Biochemist: Which surface of the target does this minibinder cover? The target is a DUF3293 domain-containing protein from an Actinomycetes bacterium.

Target sequence: MIDRQQLFAHYEAGIVAALDPALGDAQAAWSDPALFCVLRHEACAVLTAWNPGFEQLSDSVNQERNTRLRTRVVLSGLEYWESLNSAPDGTFIEPGYLVWGISQERACELAAAFAQFAIYWYDETGERSVIACDYAVE

Starting binder sequence: SERDKRVVLEWVLGKADELRKEGADEAALEALLKEAYLIFKRVGVPEEEIEIILAKVRAEFYAN

The predicted pose of the binder on its target:
Amino acid sequence: MIDRQQLFAHYEAGIVAALDPALGDAQAAWSDPALFCVLRHEACAVLTAWNPGFEQLSDSVNQERNTRLRTRVVLSGLEYWESLNSAPDGTFIEPGYLVWGISQERACELAAAFAQFAIYWYDETGERSVIACDYAVE
Amino acid sequence: SERDKRVVLEWVLGKADELRKEGADEAALEALLKEAYLIFKRVGVPEEEIEIILAKVRAEFYAN
């Protein structure tokens, strides 16, 4: 019962920043993933377990869900960076993960396992797209 | 590498141009330059060279 056009418009408006752990944890170290995809010649996925299906859950429940997502990424042997997705009007800040070395198909499967409707995909040129992971909205 | 330095330079110049077109203030520019400093350092540009690069970006931001 989720309007697909509203879903994509919400994602497309999102501001995504990621933290390269080699830069430390300073506020200025959070940067646009697109630059790093170009620098690395590598695509990446940005995904989260926060607020599945756009349901507002408590921060502690959302944090536990993100911990489970991160564990899945680590057990898969994949490199990840912490990410933050925010609304332009400042109404939401959602922690998540930027994952290197994952295929788009596998990233969608992972996000769908956490009841997420879509992921952000950055190709090796830094172009961002929103990829739908759940056909239930259609 | 020289390629990585060029990629970061093109990125910061593009971002600074966007800020200038939006009429952003000095604080917004300085935040961008702090971000750029960390990224130039990460890709291996010597700190002395980074400072020269960012001074030029700052000068061009104000020059029209």
């Amino acid at each position: 019962m989720i309007d697909r056009q509203q879903l994509f418009a919400h994602y497309e408006a999102g501001i995504v920043a990621a933290l390269d752990p080699a830069l430390g944890d300073a506020q200025a170290a959070w940067s646009d993933p697109a630059l790093f995809c170009v620098l690395r010649h590598e695509a990446c996925a940005v995904l989260t377990a926060w607020n599945p299906g756009f349901e507002q859950l408590s921060d502690s429940v959302n944090q536990e869900r993100n911990t489970r997502l991160r564990t899945r990424v680590v057990l898969s042997g994949l490199e990840y960076w912490e990410s933050l997705n925010s609304a332009p009007d400042g109404t939401f800040i959602e922690p998540g993960y930027l994952v290197w070395g994952i295929s788009q198909e596998r990233a969608c499967e992972l996000a769908a396992a956490f009841a997420q409707f879509a992921i952000y995909w950055y190709d090796e040129t830094g172009e961002r797209s929103v990829i739908a992971c759940d056909y239930a909205v259609e | 590498s020289e390629r990585d330095k060029r990629v970061v330079l093109e990125w910061v110049l593009g971002k600074a141009d966007e800020l200038r077109k939006e009429g952003a203030d000095e604080a917004a520019l300085e935040a961008l330059l702090k971000e750029a400093y960390l990224i130039f350092k990460r890709v291996g540009v010597p700190e002395e060279e980074i400072e020269i690069i960012l001074a030029k970006v700052r000068a061009e931001f104000y020059a029209n």

Structural biologist: The binder's first two helices lie across a hydrophobic helical patch formed by the target's L35, F36, V38 and L39. Nearby are L23 and loops carrying D20, S31, D32 and H41. Every structure and binding outcome here is computed, with nothing measured.

Biochemist: The first candidate is R3->Y. In helix 1 of the binder, R3 hydrogen-bonds to the target's V38 backbone and to H41, which it also leans against.

Structural biologist: The modelled interface deteriorates sharply, and the binder has no reliable placement. A rigid ring probably cannot reproduce arginine's flexible reach and multiple hydrogen-bond donors.

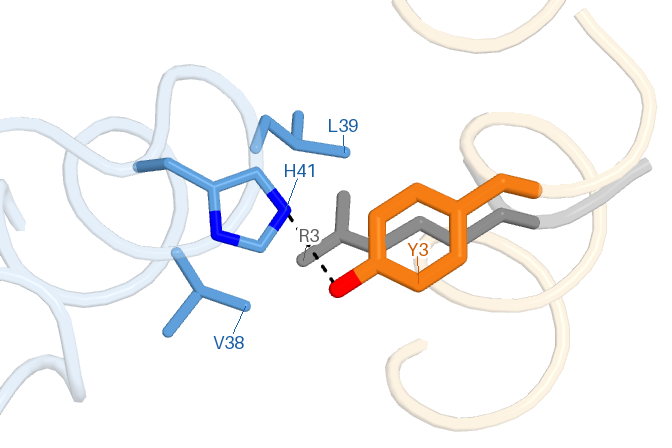
R3->Y near the target's V38, L39 and H41, with the old side chain gray, the new one orange and target residues blue. In every panel, a dashed line is a polar contact in that particular model; some don't hold up in repeat predictions, and the text doesn't count them.

Biochemist: What about W11->F? That helix 1 tryptophan rests on the target's L35.

Structural biologist: It is predicted to destabilize the complex, and the binding geometry becomes uncertain. The smaller ring may cover too little of the patch.

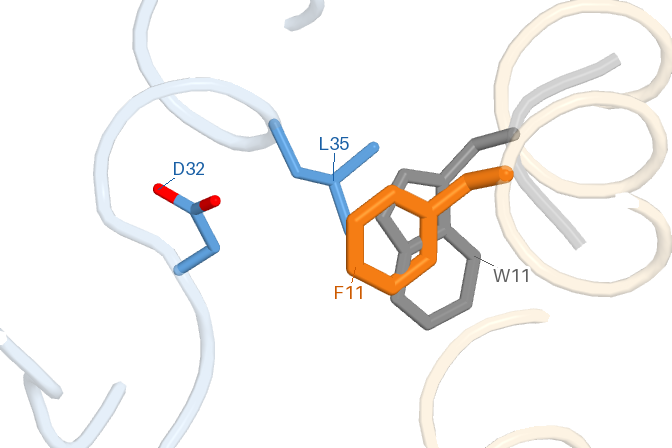
W11->F beside the target's D32 and L35.

Biochemist: In helix 2, R42 forms a salt bridge with the target's D20 and touches A22 and L23. How does R42->N fare?

Structural biologist: The modelled interface deteriorates, with no dependable docking. Asparagine is neutral and likely too short to span the gap to D20.

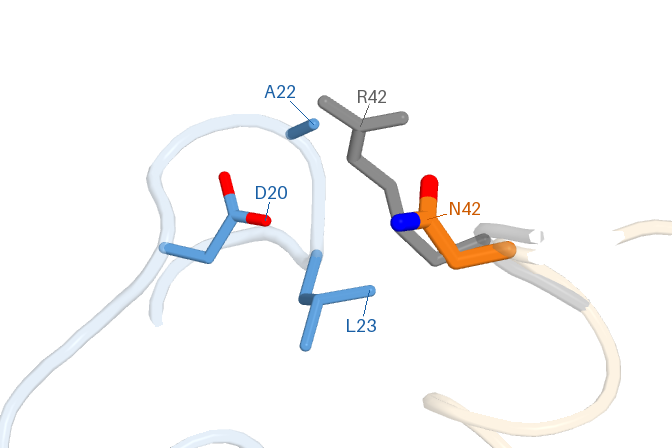
R42->N with the target's D20, A22 and L23.

Biochemist: Next is V7->I, where helix 1 meets the target's V38 and L39.

Structural biologist: The modelled interface improves, so this becomes the parent sequence. I7 touches the same residues. Its extra carbon may fit more snugly, though the contacts themselves don't explain the gain.

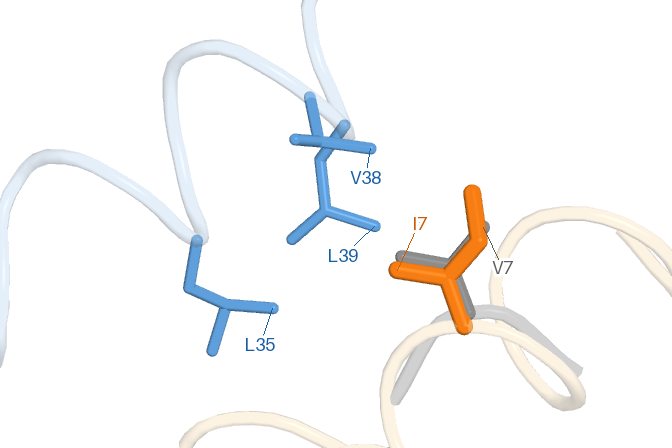
V7->I beside the target's L35, V38 and L39.

Biochemist: And R42->Y, replacing the arginine that pairs with the target's D20?

Structural biologist: That is predicted to destabilize the complex. Y42 retains only the contact with L23, and the binder's L38 loses the target's A29. In this setting, the ring apparently gives up the salt bridge without finding a polar partner.

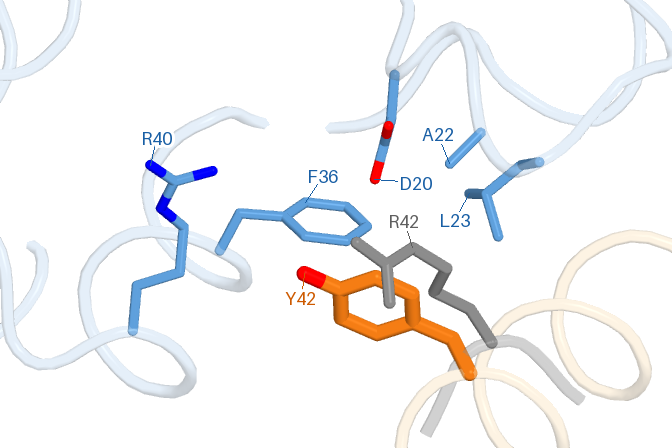
R42->Y among the target's D20, A22, L23, F36 and R40.

Biochemist: What does R42->H do at that same salt bridge?

Structural biologist: The modelled interface deteriorates severely, leaving the binder's position unresolved. Histidine is shorter than arginine and mostly uncharged, so it probably serves D20 poorly.

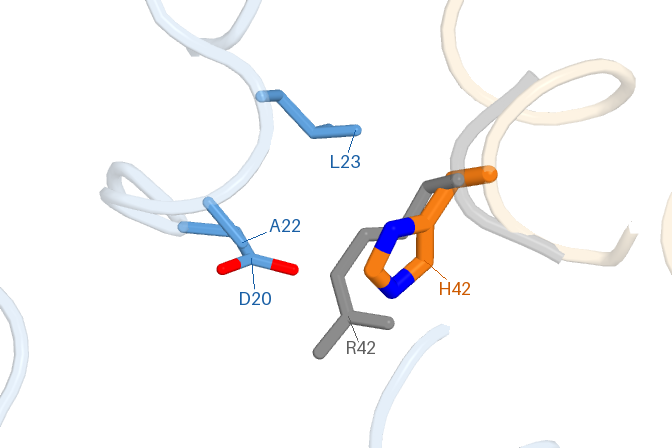
R42->H near the target's D20, A22 and L23.

Biochemist: I39 in the binder's helix 2 lies against the target's L35 and F36. What happens with I39->N?

Structural biologist: It is predicted to stabilize the complex and joins the parent sequence. N39 still touches L35 and adds a hydrogen bond to the target's S31. The binder's W11 now touches and hydrogen-bonds to D32, while R42 reaches F36. Some contacts go: binder V8 with target L39, L38 with A28, and R42 with A22. The amide seems to suit this border between polar loop and hydrophobic helix, letting the binder settle differently.

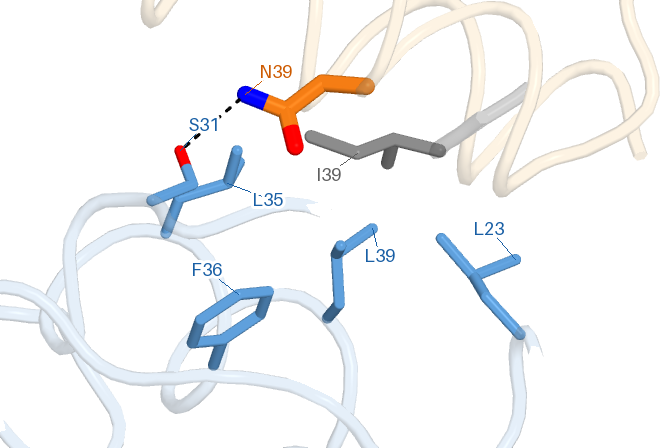
I39->N among the target's L23, S31, L35, F36 and L39.

Biochemist: With W11 now touching the target's D32 and L35 and hydrogen-bonding to D32, how does W11->H do?

Structural biologist: The modelled interface deteriorates badly. H11 touches both residues but lacks the hydrogen bond, and its small polar ring presumably buries less of L35.

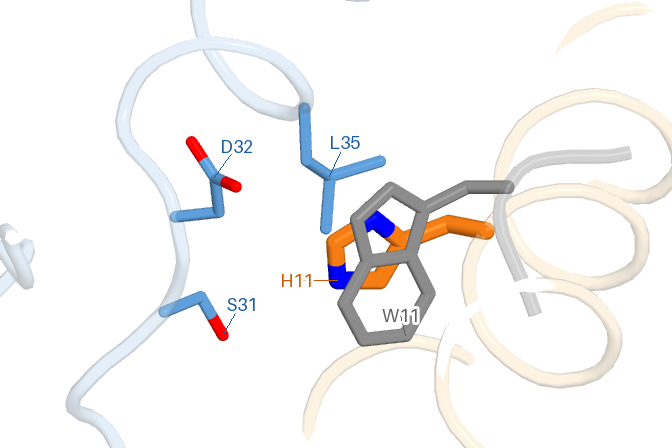
W11->H with the target's S31, D32 and L35.

Biochemist: R42->Y comes up on this parent sequence too. Here R42 pairs with the target's D20, touches L23 and F36, and hydrogen-bonds to the A29 backbone.

Structural biologist: This time the modelled interface improves, and the substitution is kept. Y42 hydrogen-bonds to D20 and lies against D20, L23, F36 and L39 of the target. The two backgrounds differ only by I39->N, which likely gives the ring room to settle with its hydroxyl toward the aspartate.

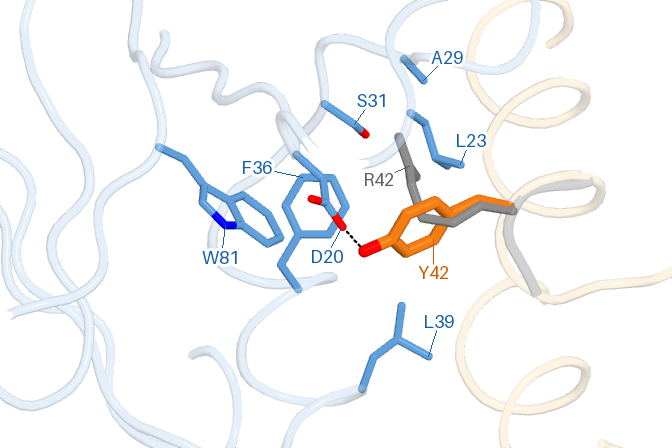
R42->Y among the target's D20, L23, A29, S31, F36, L39 and W81.

Biochemist: What about K56->I in helix 3, where the lysine has no lasting contact with the target?

Structural biologist: It is predicted to destabilize the complex. I56 makes no lasting contact either, but the binder's R3 loses a hydrogen bond it has in the parent sequence, to the target's L39 backbone. Any effect looks indirect, and its cause is unclear.

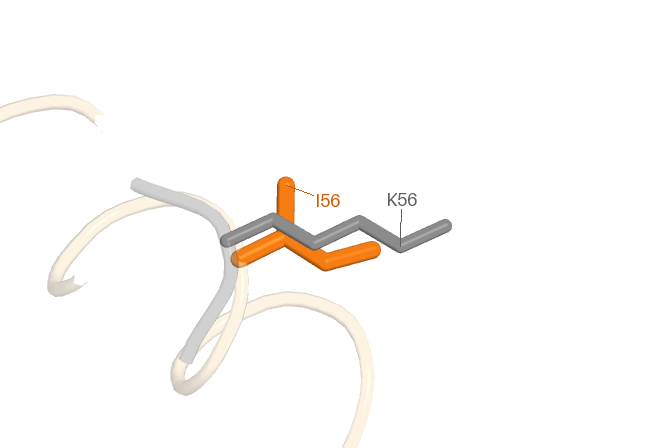
K56->I, with no target residue close enough to be drawn.

Biochemist: The binder's N39 bonds to the target's S31 and touches L35. Suppose we take N39->S.

Structural biologist: The modelled interface deteriorates steeply, and no trustworthy arrangement emerges. Polarity alone seems insufficient, as serine is probably too short to serve both S31 and L35.

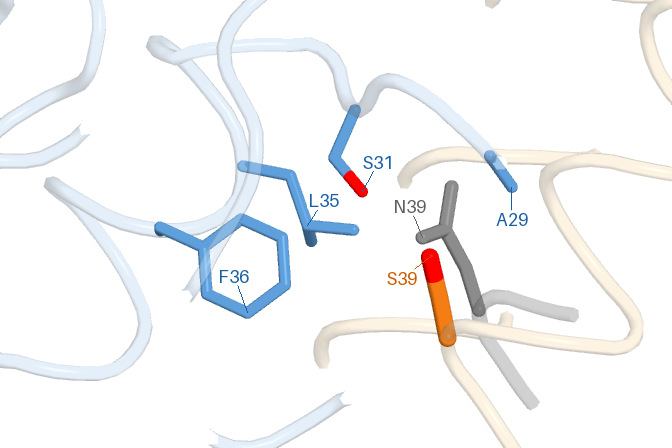
N39->S near the target's A29, S31, L35 and F36.

Biochemist: E35 in helix 2 also touches and hydrogen-bonds to the target's S31. How about E35->Y?

Structural biologist: Strong destabilization is predicted, with the binder's placement in doubt. A bulky neutral ring may be a poor replacement for a carboxylate beside this loop.

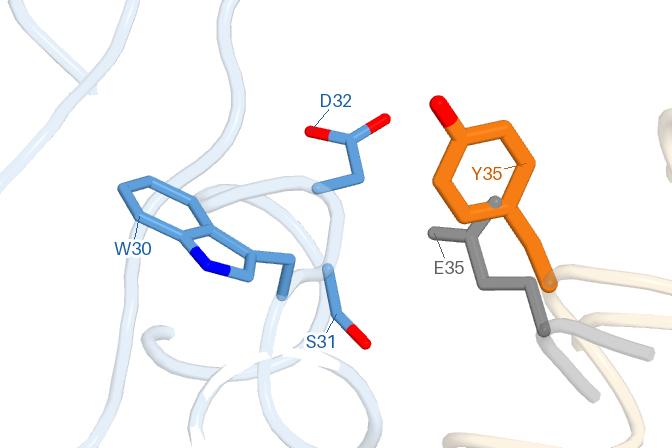
E35->Y beside the target's W30, S31 and D32.

Biochemist: Then K15->Y, in helix 1, where the lysine forms a salt bridge with the target's D32.

Structural biologist: The modelled interface deteriorates markedly. Y15 hydrogen-bonds to D32 and the binder's L38 regains the target's A28, but these apparently do not make up for the lost charge pairing.

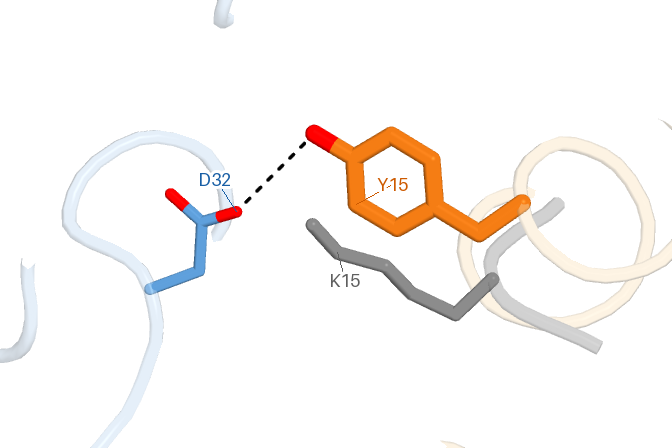
K15->Y with the target's D32.

Biochemist: V43 in helix 2 sits against the target's L39. What does V43->S give?

Structural biologist: It is predicted to destabilize the complex greatly, and the docking becomes unreliable. A small hydroxyl side chain likely leaves that leucine without adequate hydrophobic cover.

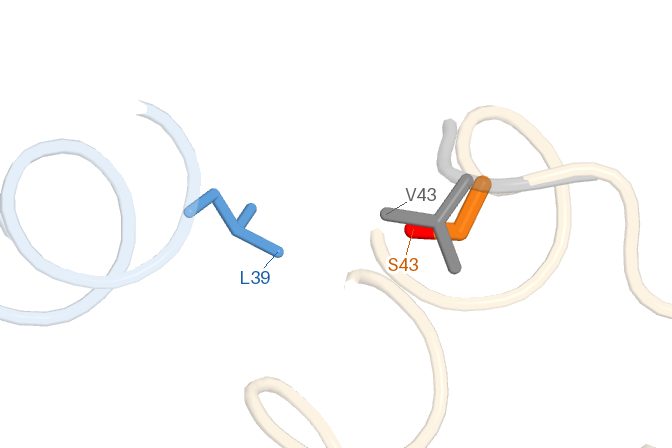
V43->S near the target's L39, with the variant laid onto the earlier design's pose.

Biochemist: And E35->Q, at the glutamate that bonds to the target's S31?

Structural biologist: The modelled interface suffers a large deterioration. Q35 bonds to the target's W30 backbone instead, and the binder's W11 loses its hold on D32. Glutamine is nearly the same shape as glutamate, so this and the tyrosine result suggest the carboxylate matters.

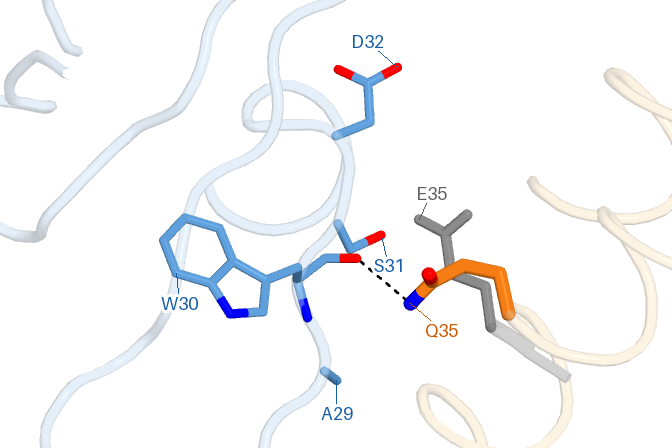
E35->Q among the target's A29, W30, S31 and D32.

Biochemist: The next candidate is V12->Y. That helix 1 valine has no persistent contact with the target.

Structural biologist: The modelled interface improves, and Y12 enters the parent sequence. It only grazes the target's S31 and L35, while the binder's W11 gains contact with A34. Yet the hydrogen bonds from W11 to D32 and from E35 to S31 disappear, as does K15's salt bridge. Better packing may compensate, but the contacts don't clearly account for the gain. They do suggest those polar bonds are not the whole reason W11, K15 and E35 matter.

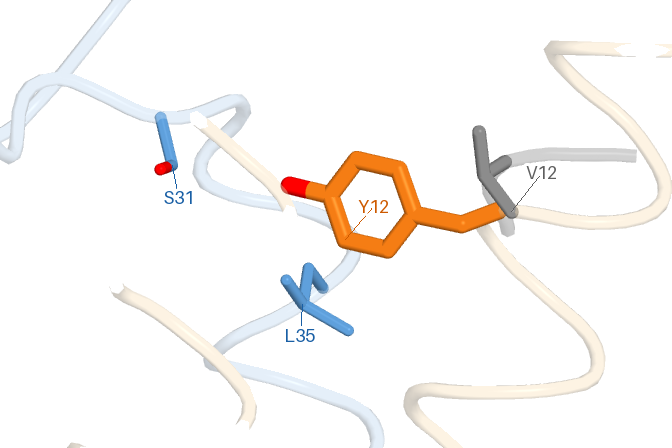
V12->Y beside the target's S31 and L35.

Biochemist: What about I7->V, returning to the original residue against the target's V38 and L39?

Structural biologist: The modelled interface is essentially unchanged, and the parent sequence keeps I7. Valine makes the same contacts, so isoleucine's earlier advantage appears to depend on the surrounding sequence.

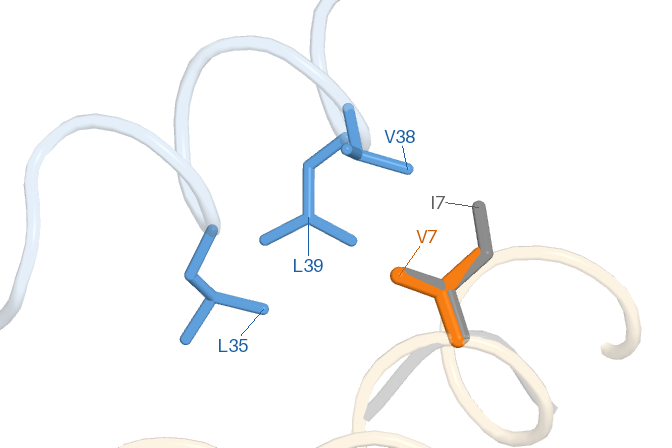
I7->V with the target's L35, V38 and L39.

Biochemist: W11 now spans the target's D32, A34 and L35. How does W11->V fare?

Structural biologist: Severe destabilization is predicted. V11 merely brushes L35. The binder's K15 recovers its salt bridge to D32 and Y42 picks up contact with the target's L39, but neither seems to replace the broad ring.

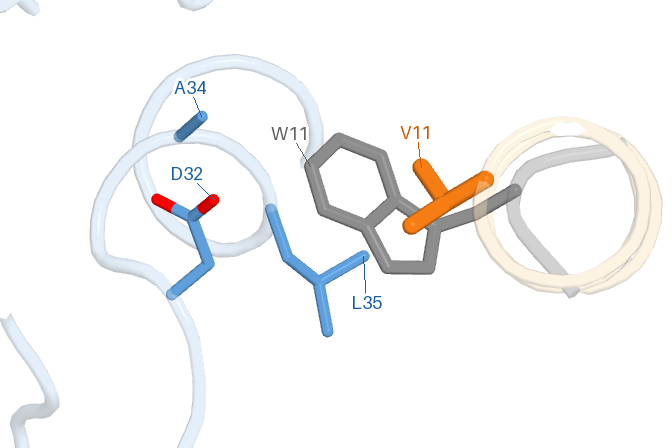
W11->V near the target's D32, A34 and L35.

Biochemist: And W11->Y, against that same stretch?

Structural biologist: The modelled interface deteriorates. Y11 hydrogen-bonds to D32 and touches D32 and L35, but misses A34. Taken with phenylalanine, histidine and valine, this suggests that the breadth of tryptophan's ring counts for more than a hydrogen bond.

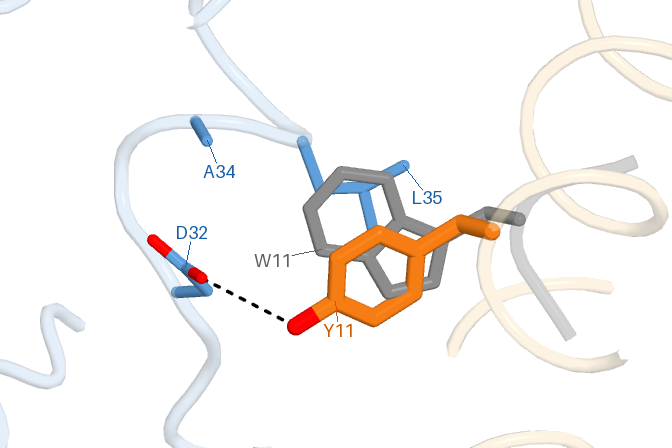
W11->Y beside the target's D32, A34 and L35.

Biochemist: Which design comes out best overall?

Structural biologist: The one carrying V7->I, V12->Y, I39->N and R42->Y. Its modelled interface is much improved over the start, and its placement is predicted with confidence.

Final binder sequence: SERDKRIVLEWYLGKADELRKEGADEAALEALLKEAYLNFKYVGVPEEEIEIILAKVRAEFYAN

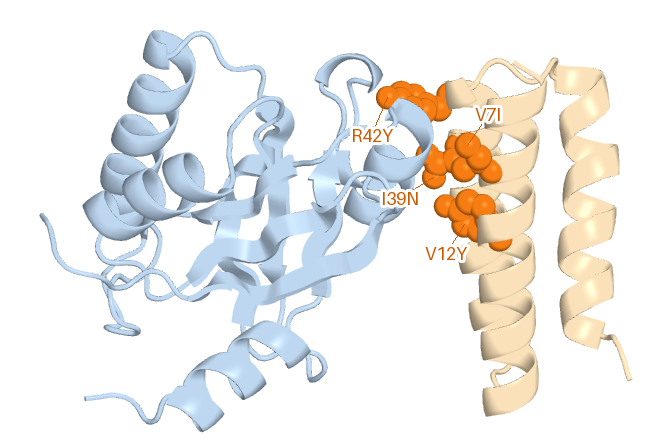
The final complex, with the target pale blue, the binder pale orange and side chains that differ from the start as orange spheres.

Biochemist: So what does this target want from a binder?

Structural biologist: The predictions favor hydrophobic cover for its helical patch, with well-placed polar groups around the rim. In the binder, that means tryptophan at 11 over the target's D32, A34 and L35, isoleucine or valine at 7 against V38 and L39, and valine at 43 against L39. The binder's D4 and V8 also touch that leucine, and its L38 meets A29, though no substitutions test them.

At the rim, they favor arginine at 3 for the backbone of the target's V38 and L39, and asparagine at 39 for S31 and L35. With that asparagine present, tyrosine at 42 can bond to D20 while covering L23 and F36. Without it, arginine is preferred. Tyrosine is also favored at 12, despite its light contact.

They argue against smaller side chains at 11, serine at 39 or 43, asparagine or histidine at 42, and tyrosine at 3. They also favor keeping the binder's K15, E35 and K56, even though these make no steady target contact in the final model.